The target is the transcriptional regulatory protein LytR from Staphylococcus aureus.

Target sequence: MKALIIDDEPLARNELTYLLNEIGGFEEINEAENVKETLEALLINQYDIIFLDVNLMDENGIELGAKIQKMKEPPAIIFATAHDQYAVQAFELNATDYILKPFGQKRIEQAVNKVRATKAKDDNNASAIANDMSANFDQSLPVEIDDKIHMLKQQNIIGIGTHNGITTIHTTNHKYETTEPLNRYEKRLNPTYFIRIHRSYIINTKHIKEVQQWFNYTYMVILTNGVKMQVGRSFMKDFKASIGLL

Starting minibinder: HNSKFSKEEVEEFLKENEPYLDIIKSVLESGSFDDPDYLYEVLSIFFTDKEVDILMDEVFPNQ

Predicted structure:
Amino acid sequence: MKALIIDDEPLARNELTYLLNEIGGFEEINEAENVKETLEALLINQYDIIFLDVNLMDENGIELGAKIQKMKEPPAIIFATAHDQYAVQAFELNATDYILKPFGQKRIEQAVNKVRATKAKDDNNASAIANDMSANFDQSLPVEIDDKIHMLKQQNIIGIGTHNGITTIHTTNHKYETTEPLNRYEKRLNPTYFIRIHRSYIINTKHIKEVQQWFNYTYMVILTNGVKMQVGRSFMKDFKASIGLL
Amino acid sequence: HNSKFSKEEVEEFLKENEPYLDIIKSVLESGSFDDPDYLYEVLSIFFTDKEVDILMDEVFPNQ
């Protein structure tokens, strides 16, 4: 596993690096003390796990964590901080764990083992989902809203968008709003019909009404319900391939 | 209400964020990074969609 430690305190970074080396299983452990170094680290490596302090000199760690969770394949986030008042916010962001300073080896190892268990589960689930999708043509999407699970028919889903932590699922007859991140739905949707076209948008290709050229060599997709979704620049190659604009 | 910055806003944004722009260019020139989709995702952590578009245009000029 590759780990990144984001903390502006050198002693905290050194202590956590020592504990991770004692636990073992890390091929790379990198450090960042500010936003600039975090950006550089993320450009160089894709990390499996990020240890993130909430109180950074130049950024709120909760906000940084929320932004990282929007990635297509986000690292597991473990908050590691002196403050206990953010634990509810960390849970709401789907952080893997929330650990108070000073660090204990057993507590850090417990958090690391949650990441290992999640990665093993995701690999098994991905294989099982792929097999089931080939056998079930009109599979439903389970969506949890207010402790209820709604079984949405994927053929009726037009598109999914996220804005300010709210994910809106547009269907042929209703909109559904949830707090779950977009990448969770991407994993459960049939990839034959659904494509991610932006960090904030997934569309059903069967519900594309029109595609217009947009600023900066991108496209705007107009869906059959009239909703407009921009194709992100980094998604353009796969989008063009999926709709036959080679 | 324009979804893009004005010309003056673009110039000011690039000037204020020159250290980040320098890092991005350095990483691209080193050849250790050649995935524009991943670059967009990483930049989107730190910048708005419109700001990311400005940065991407600067490092991948349309020529």
């Amino acid at each position: 596993m590759k780990a990144l430690i984001i903390d502006d305190e050198p002693l905290a970074r050194n202590e956590l690096t020592y504990l991770l080396n004692e636990i073992g299983g890390f091929e790379e452990i990198n450090e960042a003390e500010n936003v600039k170094e975090t950006l550089e680290a993320l450009l160089i490596n894709q990390y499996d796990i990020i240890f993130l302090d909430v109180n950074l000199m130049d950024e709120n760690g909760i906000e940084l964590g929320a932004k990282i969770q929007k990635m297509k394949e986000p690292p597991a986030i473990i908050f590691a901080t002196a403050h206990d008042q953010y634990a509810v916010q960390a849970f709401e962001l789907n952080a893997t764990d929330y650990i108070l300073k000073p660090f204990g080896q057993k507590r850090i190892e417990q958090a690391v083992n949650k990441v290992r268990a999640t990665k093993a589960k995701d690999d098994n689930n991905a294989s099982a989902i792929a097999n089931d999708m080939s056998a079930n043509f009109d599979q439903s999407l389970p969506v949890e809203i207010d402790d209820k699970i709604h079984m949405l028919k994927q053929q009726n889903i037009i598109g999914i968008g996220t804005h300010n932590g709210i994910t809106t699922i547009h269907t042929t007859n209703h909109k559904y709003e949830t707090t779950e991140p977009l990448n969770r739905y991407e994993k459960r949707l049939n990839p034959t019909y659904f494509i991610r076209i932006h960090r904030s948008y997934i569309i059903n290709t069967k519900h594309i009404k029109e595609v217009q050229q947009w600023f900066n060599y991108t496209y705007m997709v107009i869906l059959t319900n009239g909703v407009k979704m921009q194709v992100g620049r980094s998604f353009m190659k796969d989008f063009k391939a999926s709709i036959g604009l080679l | 209400h324009n979804s893009k910055f004005s010309k003056e806003e673009v110039e000011e944004f690039l000037k204020e964020n020159e250290p980040y722009l320098d890092i991005i260019k350095s990483v691209l020139e080193s050849g250790s990074f050649d995935d524009p989709d991943y670059l967009y995702e990483v930049l989107s952590i730190f910048f708005t969609d419109k700001e990311v578009d400005i940065l991407m245009d600067e490092v991948f000029p349309n020529q």

All structures and effects on binding here are computed rather than measured, with each verdict resting on how a structure prediction model rates the interface.

What happens when the starting binder takes the swaps L14F, E18S and V27T? The calculation is about indifferent, so the start is kept. All three lie in helix 1, where only position 27 touches the target. Threonine, similar in shape to valine, still rests against target Leu43. Elsewhere, binder Asp37 gains a salt bridge to target Arg233, while binder Tyr20 and Phe46 lose some packing.

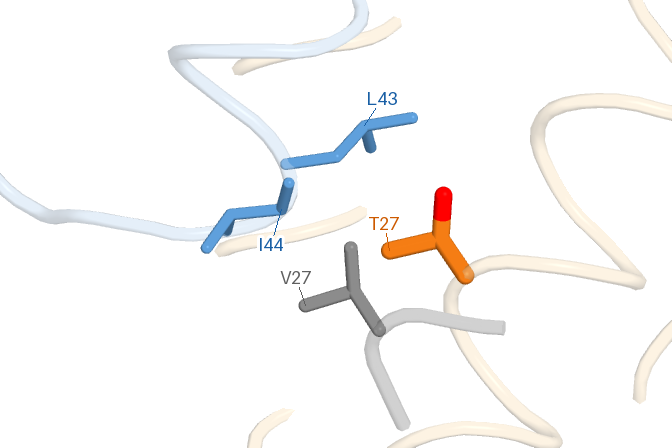
V27T beside target Leu43 and Ile44, with the old side chain gray, the new one orange and target residues blue. These views use one predicted model apiece and draw its polar contacts as dashes; some don't hold up in repeat predictions, and the text doesn't count them.

How does a candidate with Y20E, Y38V and D57N fare? It is strongly disfavored and is dropped. In the start, binder Tyr20 lies against target Lys36 and Leu39, while binder Tyr38, in helix 2, hydrogen-bonds to the backbone of target Leu42 and Asn45. Valine's side chain cannot make those bonds, and glutamate is a poor partner for leucine. Either could matter, but the candidate cannot be placed reliably on the target.

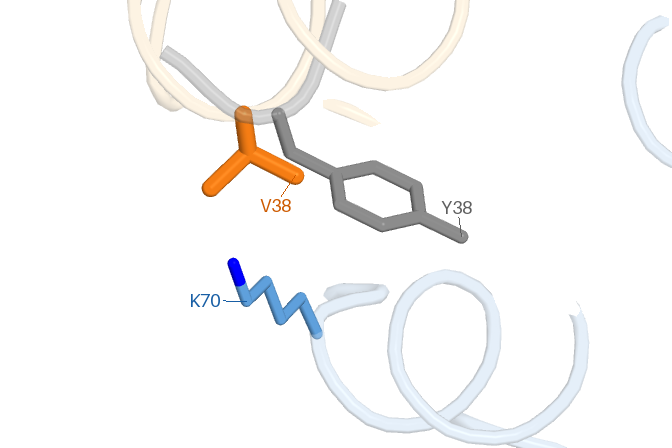
Y38V with target Lys70, the old binder overlaid on the new pose.

What do I45E, F46Y and N62F do together? The calculation heavily disfavors them, and the start stands. Binder Ile45 normally meets target Lys67, Ile68 and Met71, and its neighbor Phe46 nestles among target Val35, Thr38, Leu39, Leu42 and Leu64. Bringing a charge and a hydroxyl into these largely nonpolar surroundings is plausibly costly, though no dependable pose emerges to confirm it.

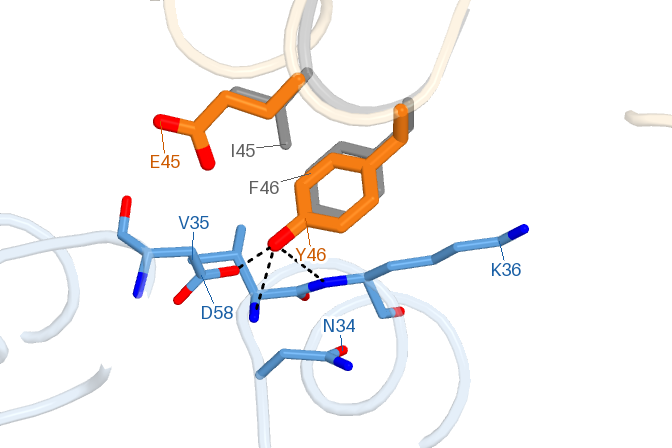
F46Y and I45E with target Asn34, Val35, Lys36 and Asp58, the old binder overlaid on the new pose.

Where do P36I, V42I and D49Y lead? This candidate is sharply disfavored and set aside. Of the original residues, only binder Val42 has steady partners, target Leu42 and Leu43. Isoleucine may crowd that spot, or losing proline may alter helix 2, but the new placement is too uncertain to tell.

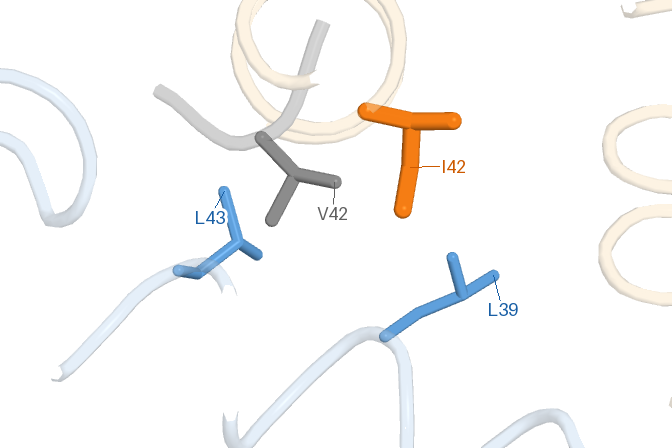
V42I with target Leu39 and Leu43, the old binder overlaid on the new pose.

How do I23Y, S44Y and F46V compare with the start? They are disfavored and are not kept. The binder shifts, its Tyr23 reaching target Glu40, Leu43 and Ile44, and its Tyr44 meeting target Arg199. Binder Val46 retains only target Leu39 from the patch that phenylalanine covered, suggesting that the new contacts do not make up for the missing ring.

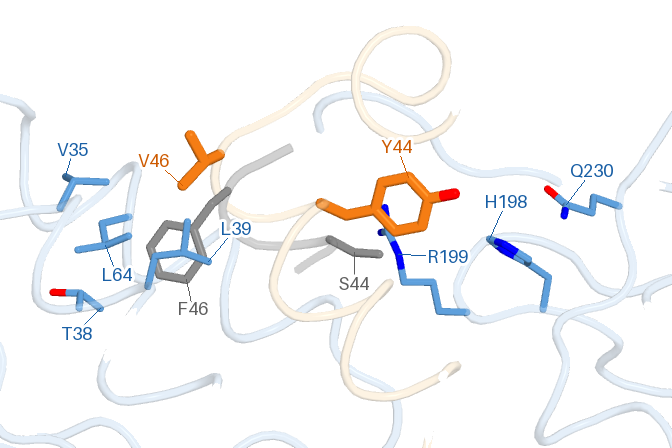
F46V and S44Y with target Val35, Thr38, Leu39, Leu64 and Arg199.

What follows from I23W, E41Q and V42W? The calculation disfavors them by a wide margin, leaving the start in place. Binder Ile23 had rested on target Lys36 and Glu40, and binder Glu41 on target Lys72. Tryptophan is much bulkier than the original side chains at 23 and 42, so crowding is a reasonable guess in the absence of a trustworthy pose.

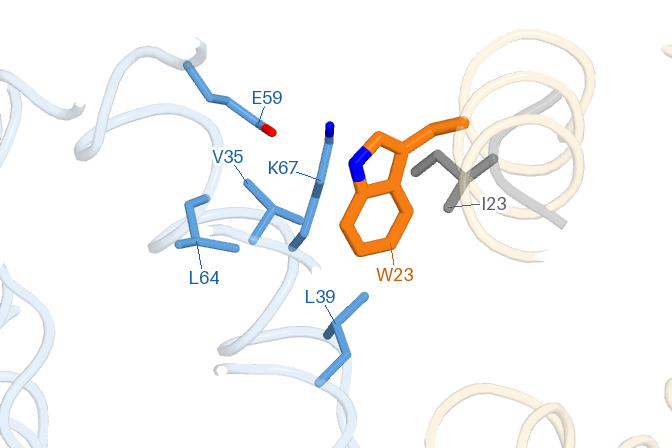
I23W with target Val35, Leu39, Glu59, Leu64 and Lys67, the old binder overlaid on the new pose.

What is the verdict on K4Y, Y40F and D49E? They are neither favored nor disfavored, and the start remains the best design so far. Three previously idle binder positions now engage: Tyr4 touches target Phe215, Phe40 touches target Arg199, and Glu49 forms a salt bridge with that arginine. A wider footprint need not improve predicted binding.

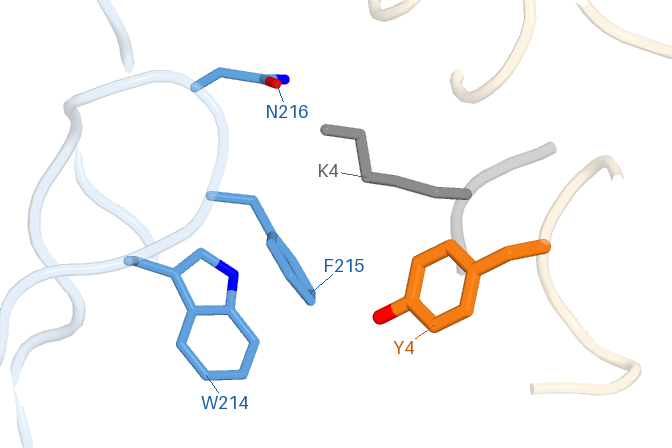
K4Y with target Trp214, Phe215 and Asn216.

How does the calculation treat Y20L, D37Y and Y40L? It shows no real preference, so the swaps are left behind. In a shifted pose, binder Leu20 keeps nonpolar contact with target Leu39 but lets go of Lys36, and binder Tyr37 hydrogen-bonds to target Lys240. Binder Leu40 only grazes the target. Gains and losses may roughly cancel.

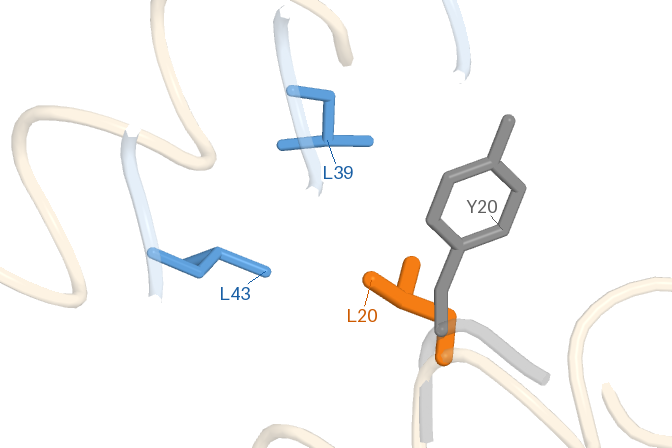
Y20L with target Leu39 and Leu43, the old binder overlaid on the new pose.

What comes of Y38R, I45V and D53E? This candidate is favored and becomes the best design so far. Binder Arg38 keeps the hydrogen bonds to the backbone of target Leu42 and Asn45, while giving up tyrosine's packing against Gln46 and Met71. Arginine's flexible reach and multiple donors suit backbone carbonyls. Binder Val45 keeps isoleucine's partners, Glu53 has no steady contact, and Glu41 now also touches target Met71. No swap can be credited alone.

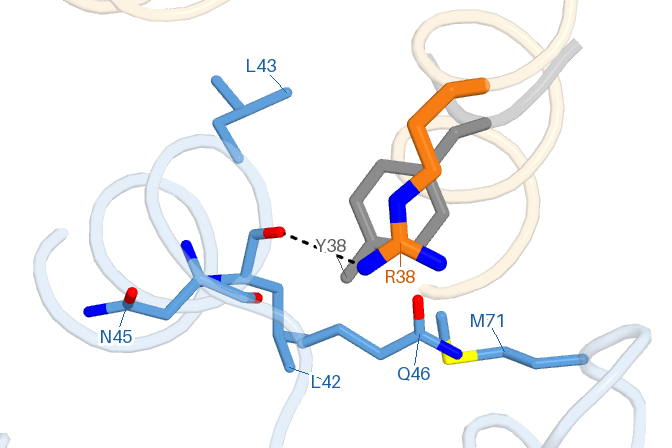
Y38R with target Leu42, Leu43, Asn45, Gln46 and Met71.

What if K4Y, S26R and F60Y are added to that design? The calculation rates the two about equally, and the additions are not retained. Binder Arg26, in helix 1, forms a salt bridge with target Glu40. In the binder's loops, Tyr4 finds no steady partner and Tyr60 merely brushes target Arg233.

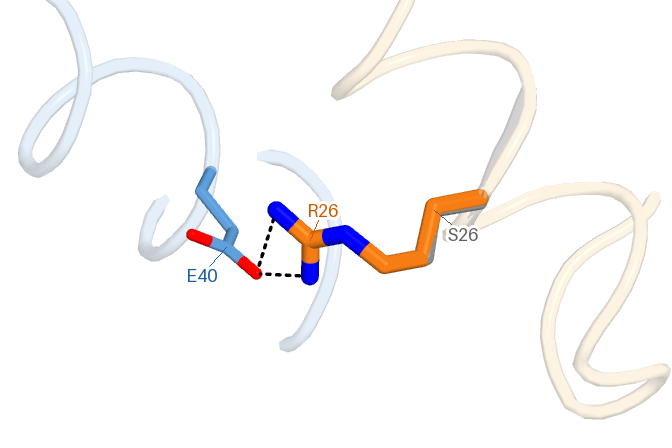
S26R with target Glu40, the old binder overlaid on the new pose.

How do F33Q, Y40F and D49E fare? The calculation favors them, and all three carry forward. In a binder loop, Phe33 had leaned on target Leu43, whereas Gln33 uses its amide to hydrogen-bond to that residue's backbone. The binder's own Leu43 also gains contact with target Leu39. Binder Phe40 and Glu49 have no lasting contacts here, making Gln33 a likely but unproven contributor.

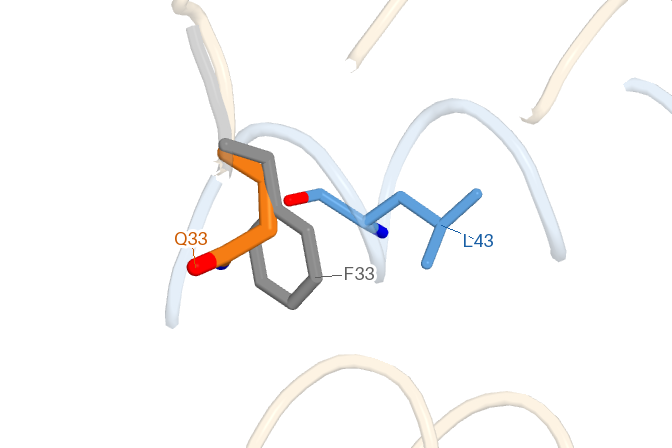
F33Q with target Leu43.

What is the effect of S26R, E29K and F60Y? They are favored, giving a new best design so far. Binder Arg26 again pairs with the opposite charge of target Glu40, where serine had no steady contact, while binder Lys29 and Tyr60 stay unengaged. The same bridge appeared earlier without a gain, so the contacts do not fully explain this result.

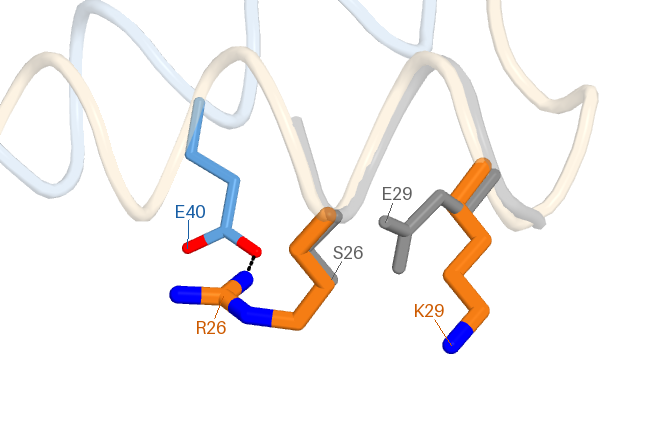
S26R and E29K with target Glu40.

Where do Q33T, D34K and V45I leave the design? The candidate is disfavored and discarded. The shorter binder Thr33 loses the backbone hydrogen bond and hardly reaches target Leu43. Binder Ser32 and Glu41 also lose their packing against target Ile44 and Lys72, respectively. Binder Ile45 meets the same residues as valine, so the altered loop is a plausible cause, though the extra bulk at 45 may contribute.

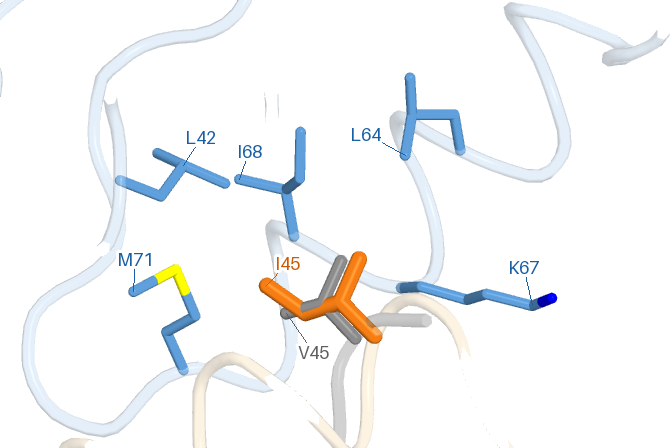
V45I with target Leu42, Leu64, Lys67, Ile68 and Met71.

What does the calculation make of R26S, E41D and P61K? It sees little difference, and the best design so far stands. Binder Asp41 preserves glutamate's packing against target Met71 and Lys72 and its hydrogen bond to the Lys72 backbone. The bridge to target Glu40 disappears, while binder Asp35 forms one with target Lys240. The lost bridge may be either dispensable or compensated.

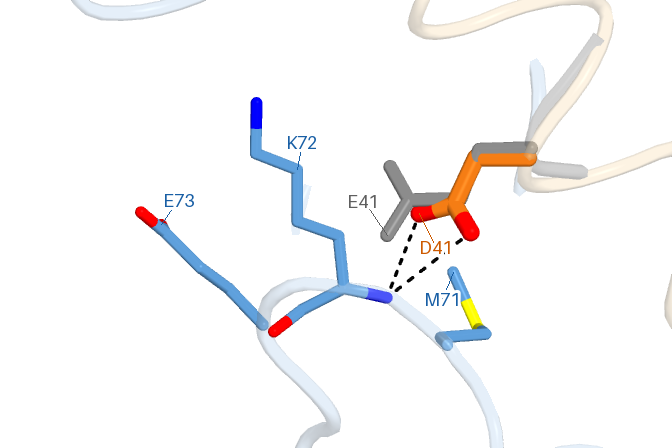
E41D with target Met71, Lys72 and Glu73, the old binder overlaid on the new pose.

The best design overall carries S26R, E29K, F33Q, Y38R, Y40F, I45V, D49E, D53E and F60Y. It is strongly favored over the start, and its interface is predicted with confidence.

Its sequence: HNSKFSKEEVEEFLKENEPYLDIIKRVLKSGSQDDPDRLFEVLSVFFTEKEVEILMDEVYPNQ

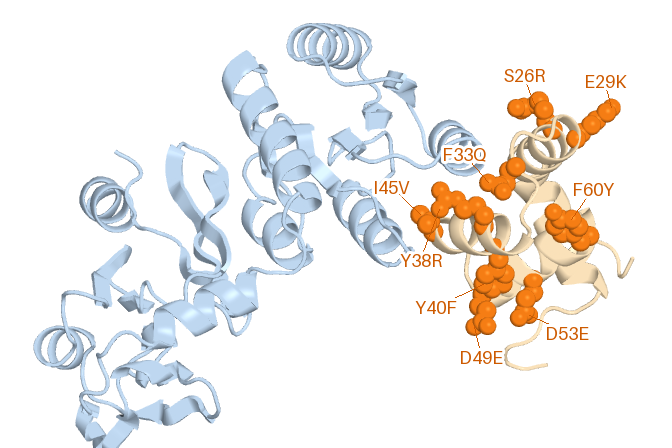
The whole final complex, with the target pale blue, the binder pale orange and side chains that differ from the start as orange spheres.

The predictions favor a binder that covers the target's nonpolar helical surface around Leu39, Leu42, Leu43, Leu64 and Ile68. On the binder, this means phenylalanine at 46 and compact nonpolar side chains at 42 and 45, supported by Tyr20, Ile23 and Val27. Leucine at 20 and threonine at 27 appear tolerated. Around this core, favored designs hydrogen-bond to the target's backbone through Gln33, Arg38 and an acidic residue at 41. Binder Arg26 can pair with target Glu40, but seems optional.

The calculation disfavors candidates with glutamate at binder position 20 or 45, large aromatics at 23, extra bulk at 42, valine at 38, threonine at 33, or tyrosine or valine at 46, although each was tried only alongside other swaps. Extra contacts near target Arg199 and Arg233 bring no evident predicted gain, so the main patch deserves priority.